The target is the activator of osmoprotectant transporter ProP, from Betaproteobacteria.

Target sequence: MLSMNTPAVATTPNPVQTARVLLKELQEKFAVFRDYQPLAIGIDKQLIALTPELNRKTLRIALGMHTNSLRYLKGMEKATHRFDLEGNSTDEVTEVHRTHATETLRERFKKNAEQRKAQRAAEAAQEAAEKAARQHAEKLNQLTAKFSRNRG

Starting binder sequence: MEEEEKSEEELEEILREFYRFAKKWYEETIKETFGDFGDPDDDEIEALMELMEEEFEEMEEEEEEE

All structures and outcomes here are computed predictions, and none has been measured in an experiment.

## Trial 1: W25D, T33D, E46Y

Binder W25 touches target N68 and L73, T33 makes a backbone hydrogen bond with target G42, and E46 rests on target V16. What do W25D, T33D and E46Y do together?

Predicted binding is about unchanged, and the starting design remains the baseline. D25 and D33 form salt bridges with target R108 and R82, respectively, while Y46 finds no steady partner. The new charge pairs may offset the lost contacts.

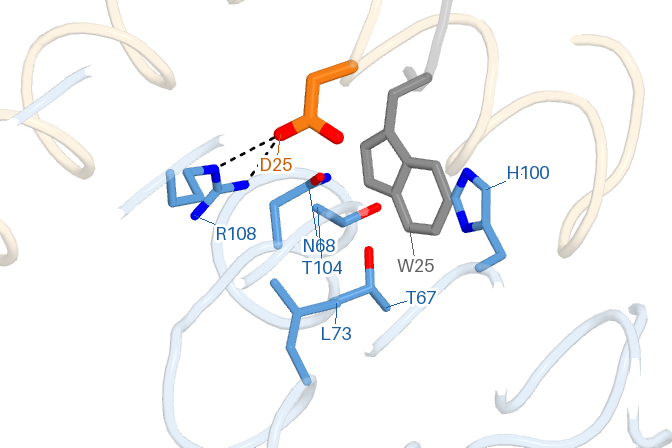
W25D near target N68, L73 and R108, with the old side chain in gray, the new one in orange and target residues in blue. These views use one predicted model apiece and draw its polar contacts as dashes; the discussion ignores those that don't recur across predictions.

## Trial 2: L48Y, L51M, E55M

Binder L48 and L51 share target N68, while E55 pairs with target R108 and hydrogen-bonds to the target's L70 backbone. How do L48Y, L51M and E55M fare in this second helix?

They are predicted to weaken binding and are dropped. Y48 adds target G64, but M51 loses target S69. M55 keeps its neighbors without either polar interaction, a likely part of the cost.

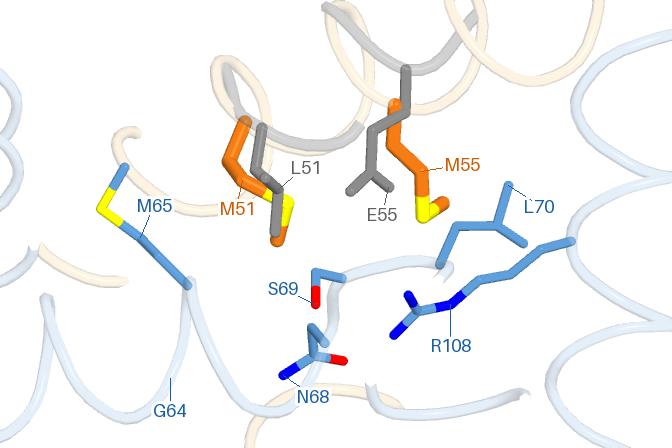
E55M and L51M beside target M65, S69, L70 and R108.

## Trial 3: E50D, E55K, M59F, E60R

What follows from E50D, E55K, M59F and E60R? The binder's three glutamates pair with target R20, R108 and R116, and M59 nestles against target L70 and F109.

The calculation strongly disfavors the set, so the baseline stands. No reliable bound arrangement emerges. Placing positive charges opposite two target arginines plausibly turns attraction into repulsion.

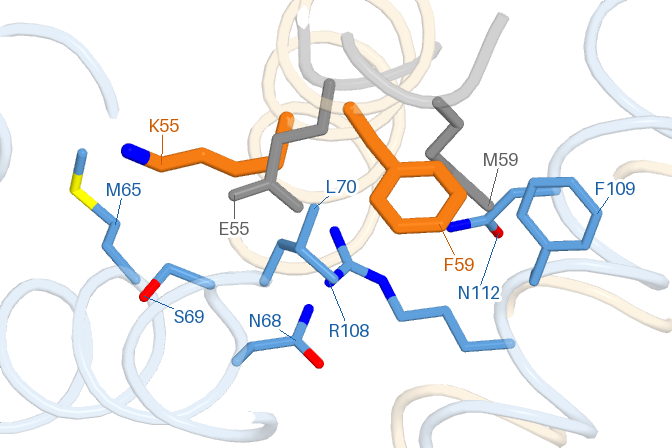
M59F and E55K with target L70, R108, F109 and N112.

## Trial 4: W25F, Y26A, L51M, E55R

Binder W25 and Y26 hydrogen-bond to target N68 and the R60 backbone, L51 covers target M65, and E55 pairs with target R108. What happens with W25F, Y26A, L51M and E55R?

Binding is predicted to weaken sharply, and nothing is kept. The binder cannot be placed with confidence. Repulsion between R55 and target R108 may contribute, as may removing the hydrogen-bonding groups from two aromatic positions.

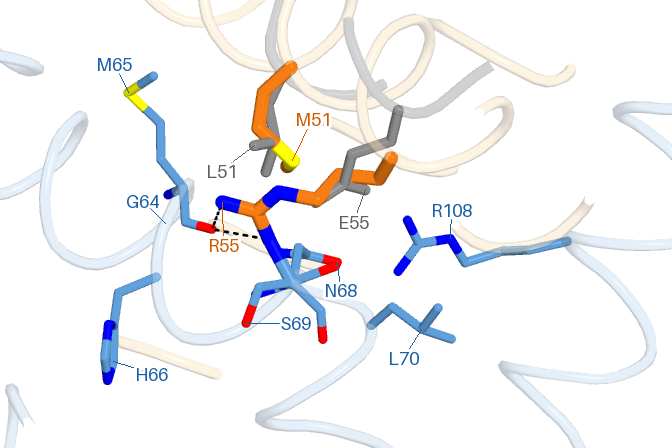
E55R and L51M near target M65, N68 and R108.

## Trial 5: W25F, F34N, L51Y

How does the binder respond to W25F, F34N and L51Y? Its W25 and L51 both touch target N68, and F34 lies against target D44 and L63.

These substitutions are predicted to impair binding and are discarded. F25 still touches target N68 but cannot hydrogen-bond to it, Y51 loses that neighbor, and N34 loses target L63. A small polar amide is probably a poor partner for that leucine.

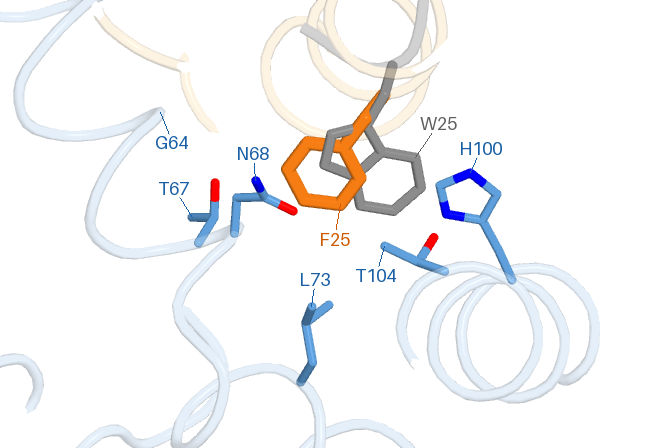
W25F among target T67, N68, L73 and T104.

## Trial 6: L11N, E32P, D43N, E44M

Binder L11 touches target A118, E32 hydrogen-bonds to target H97, and D43 and E44 pair with target K57 and R60. What is the effect of L11N, E32P, D43N and E44M?

The calculation disfavors them, leaving the baseline in place. The contacts with target A118 and H97 disappear, as do both salt bridges, although M44 still lies along target R60. Lost charge pairing and a proline in the first helix are both plausible causes.

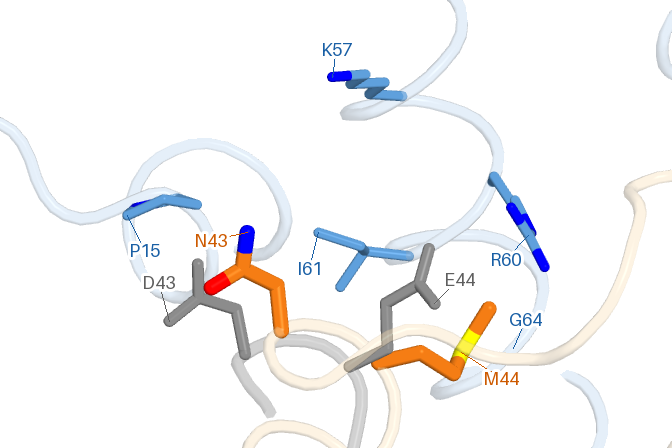
D43N and E44M beside target P15, K57 and R60.

## Trial 7: M1Q, F21M, E28K, E50S

Binder M1 and E28 have no steady target contacts, F21 touches target K111, and E50 pairs with target R20. Where do M1Q, F21M, E28K and E50S lead?

They are predicted to improve binding, and all four enter the baseline. M21 spans target E107 and K111, K28 reaches target H100, and S50 hydrogen-bonds to target R20, while Q1 stays free. Binder W25 leaves target N68 and L73, but the first helix gains target Q115, Q119 and A122. That longer contact surface may explain the gain.

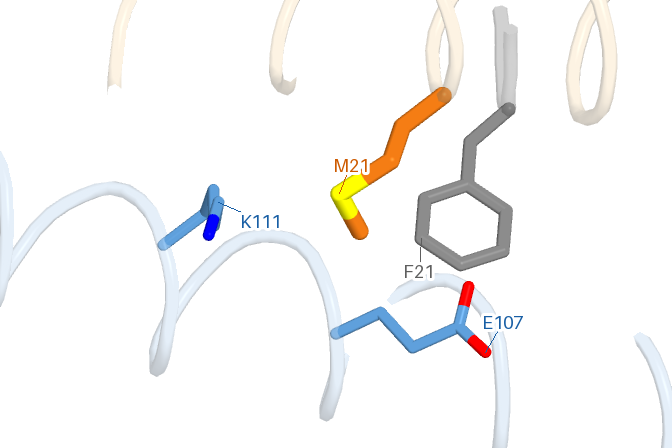
F21M next to target E107 and K111.

## Trial 8: E3V, D39S, E44D

What about E3V, D39S and E44D? Binder E3 grazes target A125, while the backbone of loop residue D39 and the charge of E44 both engage target R60.

This set is favored by the calculation and carried forward. D44 keeps the salt bridge, and V3 and S39 only brush the target. Binder Y26 gains a hydrogen bond to the target's R60 backbone, and F37 reaches target R56 and L59. The shorter acid may let this region settle closer, though its contribution is not isolated.

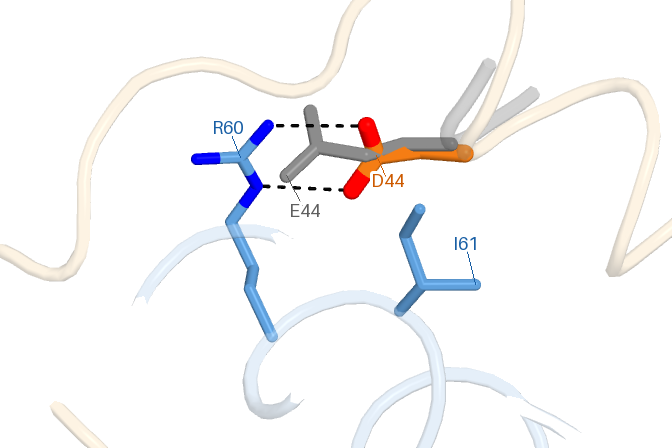
E44D with target R60 and I61.

## Trial 9: L11T, E32S, G38Q, L48Q

Binder L11 touches target A118 and Q119, E32 meets target H97 and H100, G38 skims target R60, and L48 rests on target N68. Do L11T, E32S, G38Q and L48Q suit these sites?

Predicted binding weakens, so the baseline holds. Q48 hydrogen-bonds to target N68 and the G64 backbone, but T11 disengages, and S32 and Q38 make only glancing contact. The new bonds apparently do not repay the losses along the first helix.

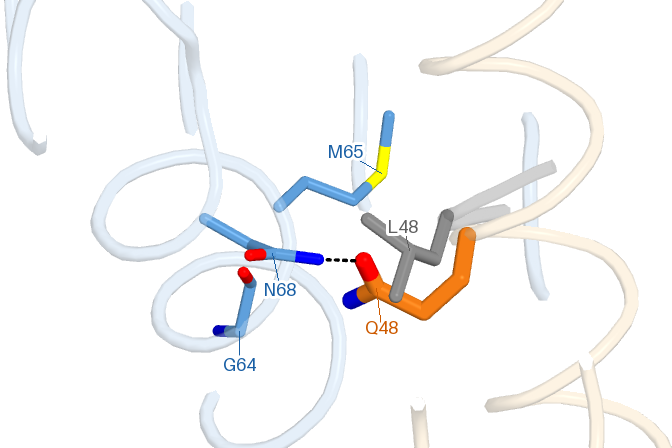
L48Q near target G64, M65 and N68.

## Trial 10: M52R, E55Q, E58N

What changes with M52R, E55Q and E58N? Binder M52 leans on target R108, E55 forms a salt bridge with it, and E58 touches target L70.

The trio is predicted to impair binding and is set aside. R52 shifts to target N112 and Q115, N58 loses contact, and Q55 holds target R108 through a hydrogen bond instead of a salt bridge. Making the binder more positive beside this arginine is probably costly.

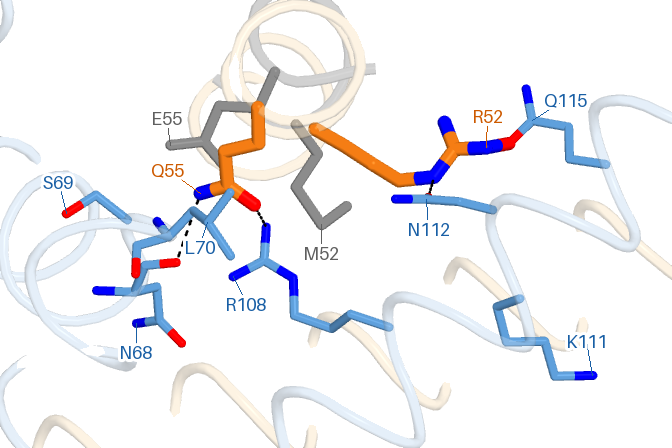
E55Q and M52R around target L70, R108, N112 and Q115.

## Trial 11: W25M, F34M, G38R, S50M

Binder W25 now hydrogen-bonds to target E107, and F34 sits among target I43, D44, L63 and T67. With G38 near target R60 and S50 bonded to target R20, how do W25M, F34M, G38R and S50M fare?

They are disfavored by the calculation and not retained. M25 and M50 lose those hydrogen bonds, R38 has no steady partner, and M34 touches only target D44 and R60. Vacating the largely nonpolar pocket around F34 may be part of the penalty.

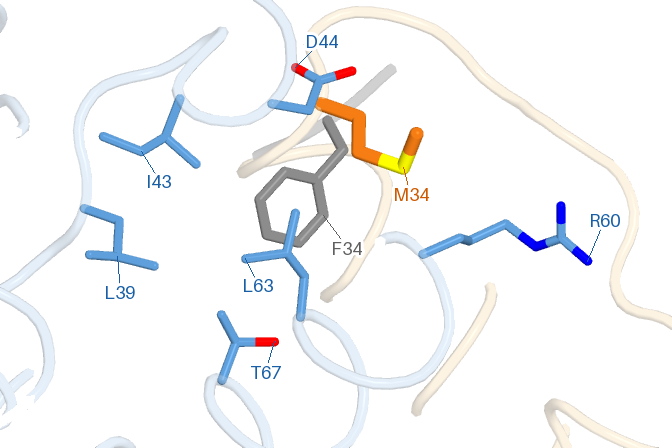
F34M with target I43, D44, R60, L63 and T67.

## Trial 12: L51F

Binder L51 lies against target M65 and S69. What does the single substitution L51F do?

It is predicted to weaken binding, so leucine stays. F51 touches the same residues, but binder F18, E46 and F56 lose target N112, V16 and Q115, respectively. The bulkier ring may nudge both helices out of position without finding a new partner itself.

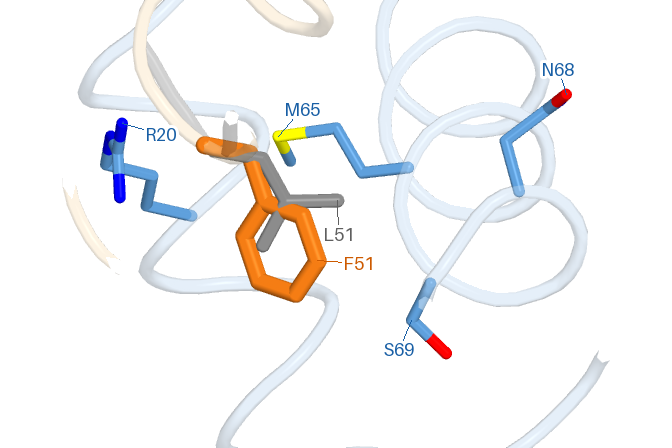
L51F beside target M65 and S69.

## Trial 13: L15I, E46D, E54D, E55V

Binder L15 touches target Q115, E46 touches target V16, and E54 and E55 pair with target R20 and R108. What comes of L15I, E46D, E54D and E55V?

They are predicted to impair binding greatly and are dropped. D54 preserves its salt bridge, but D46 only grazes the target, and I15 and V55 lose steady contact. Valine offers neither the reach nor the charge of E55, making it a leading suspect.

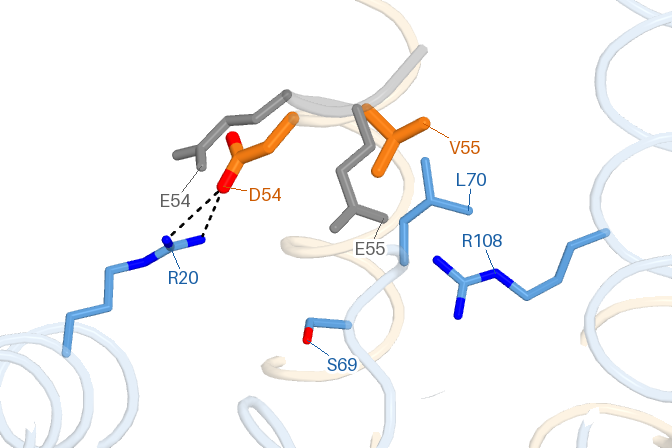
E55V and E54D near target R20, L70 and R108.

## Trial 14: L15V, E32L, E62I

How do L15V, E32L and E62I compare with the baseline? Binder L15 meets target Q115, E32 engages target H97 and H100, and E62 pairs with target K74.

The calculation sees little difference, and the baseline is retained. L32 still touches both histidines, V15 loses contact, and I62 rests on target F109 without the salt bridge. A new hydrogen bond from binder T29 to target H100 may help balance the losses.

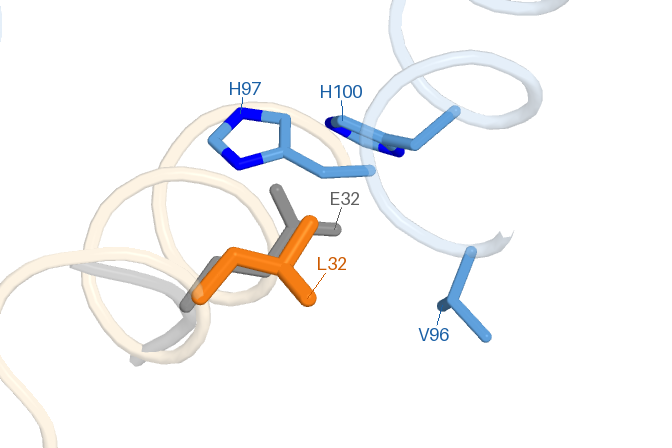
E32L with target V96, H97 and H100.

## Trial 15: E17S, F34P, P40E, E55Q

Binder E17 and E55 pair with target K111 and R108, F34 fills the pocket by target L63, and P40 skims target R60. What results from E17S, F34P, P40E and E55Q?

Predicted binding weakens severely, and the set is discarded. With no dependable model of the complex, new contacts cannot be assigned. Proline removes the ring and may distort the end of the first helix, compounding the loss of two charge pairs.

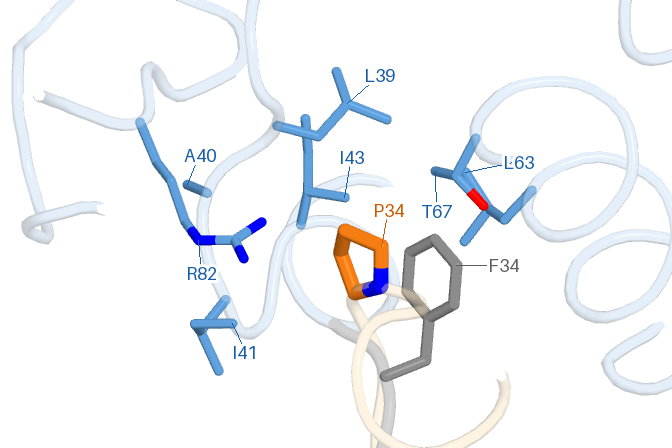
F34P among target L39, I43, L63 and T67.

## Trial 16: E4I, F34I, E58S

What do E4I, F34I and E58S bring? Binder E4 brushes target A125, Q126 and A129, F34 occupies its pocket, and E58 touches target L70.

The calculation disfavors the combination, so none is adopted. I4 firms up the glancing contacts, but S58 disengages and I34 loses target I43 and T67. Being hydrophobic seems insufficient at position 34, where the ring's reach may matter.

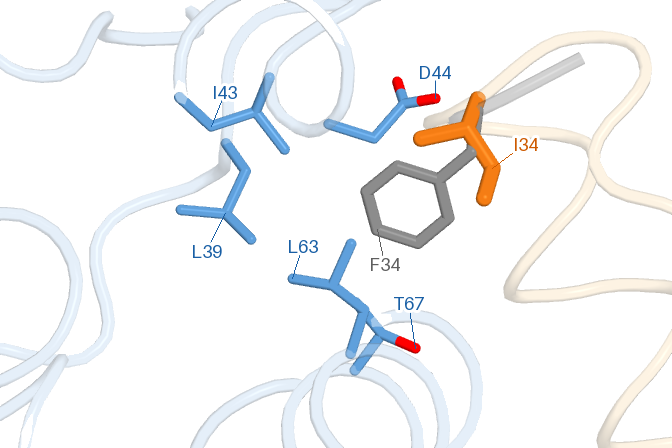
F34I near target I43, D44, L63 and T67.

## Trial 17: K28E, L48I, E62K

Binder K28 rests on target H100, L48 touches target N68, and E62 pairs with target K74. How do K28E, L48I and E62K perform?

They are predicted to impair binding, and the baseline stays. E28 hydrogen-bonds to target H100 and I48 keeps its neighbor, but K62 loses contact. Trial 14 gave up the same salt bridge without a net penalty, so repulsion from target K74 or the contacts lost by binder F18 and F56 may matter more.

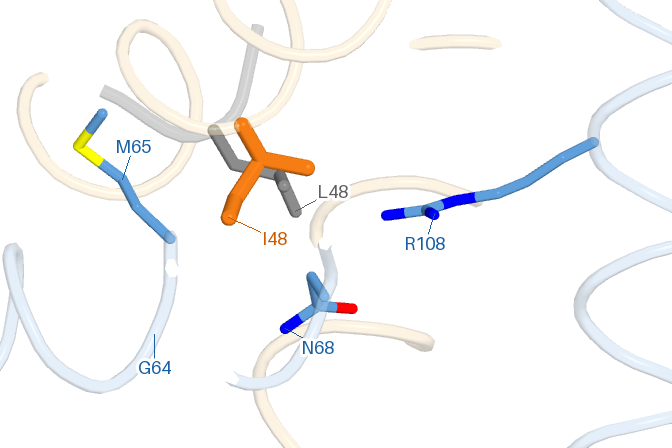
L48I beside target G64, M65, N68 and R108.

## Trial 18: Y26M

Binder Y26 lies over target G64 and hydrogen-bonds to the target's R60 backbone. What does Y26M do alone?

It is predicted to strengthen binding and joins the baseline. M26 keeps target G64 but gives up the hydrogen bond. Nearby, binder T29 gains a hydrogen bond to target T67, while I30 and the S39 backbone engage target R60. The slimmer, flexible methionine probably lets its neighbors approach more closely.

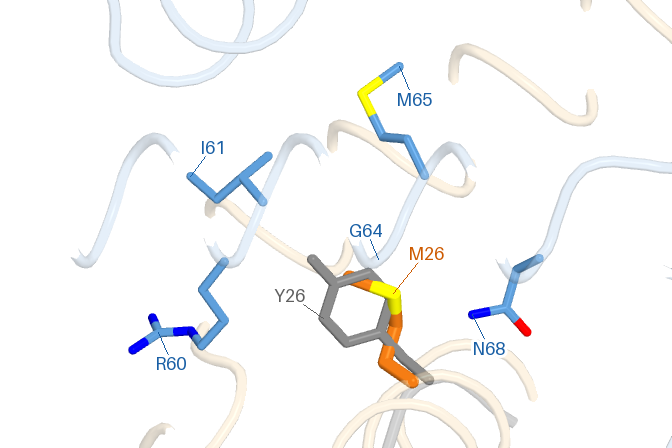
Y26M with target R60, I61 and G64.

## The resulting design

The best design carries M1Q, E3V, F21M, Y26M, E28K, D39S, E44D and E50S, and is predicted to bind far better than the starting binder.

Final sequence: QEVEEKSEEELEEILREFYRMAKKWMEKTIKETFGDFGSPDDDDIEALMSLMEEEFEEMEEEEEEE

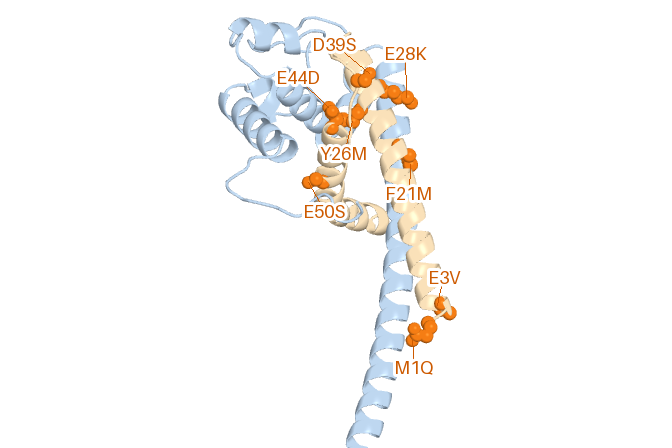
The whole final complex, with the target in pale blue, the binder in pale orange and side chains that differ from the start as orange spheres.

## What the target wants

The predictions favor binder acids facing the target's positive side chains: D41, D43 and D44 by target K57 and R60, E54 by target R20, and E60 and E63 by target R116. Glutamate at binder position 55, which engages both R108 and the L70 backbone of the target, appears especially valuable. Every set replacing it is disfavored, although it never changes alone.

Among the binder's nonpolar positions, the calculation prefers phenylalanine at 34 against target I43, L63 and T67, leucine at 48 beside target N68, leucine at 51 on target M65, and methionine at 26 over target G64. Only the last two preferences rest on single substitutions. Binder M21, K28, D44 and S50 are favored as members of groups, while positions 15, 32 and 62 appear to tolerate some nonpolar replacements.

The predictions argue against positive charges opposite target R108 or K74, aromatic bulk at binder positions 26 and 51, proline near the end of the first helix, and smaller side chains in place of binder F34.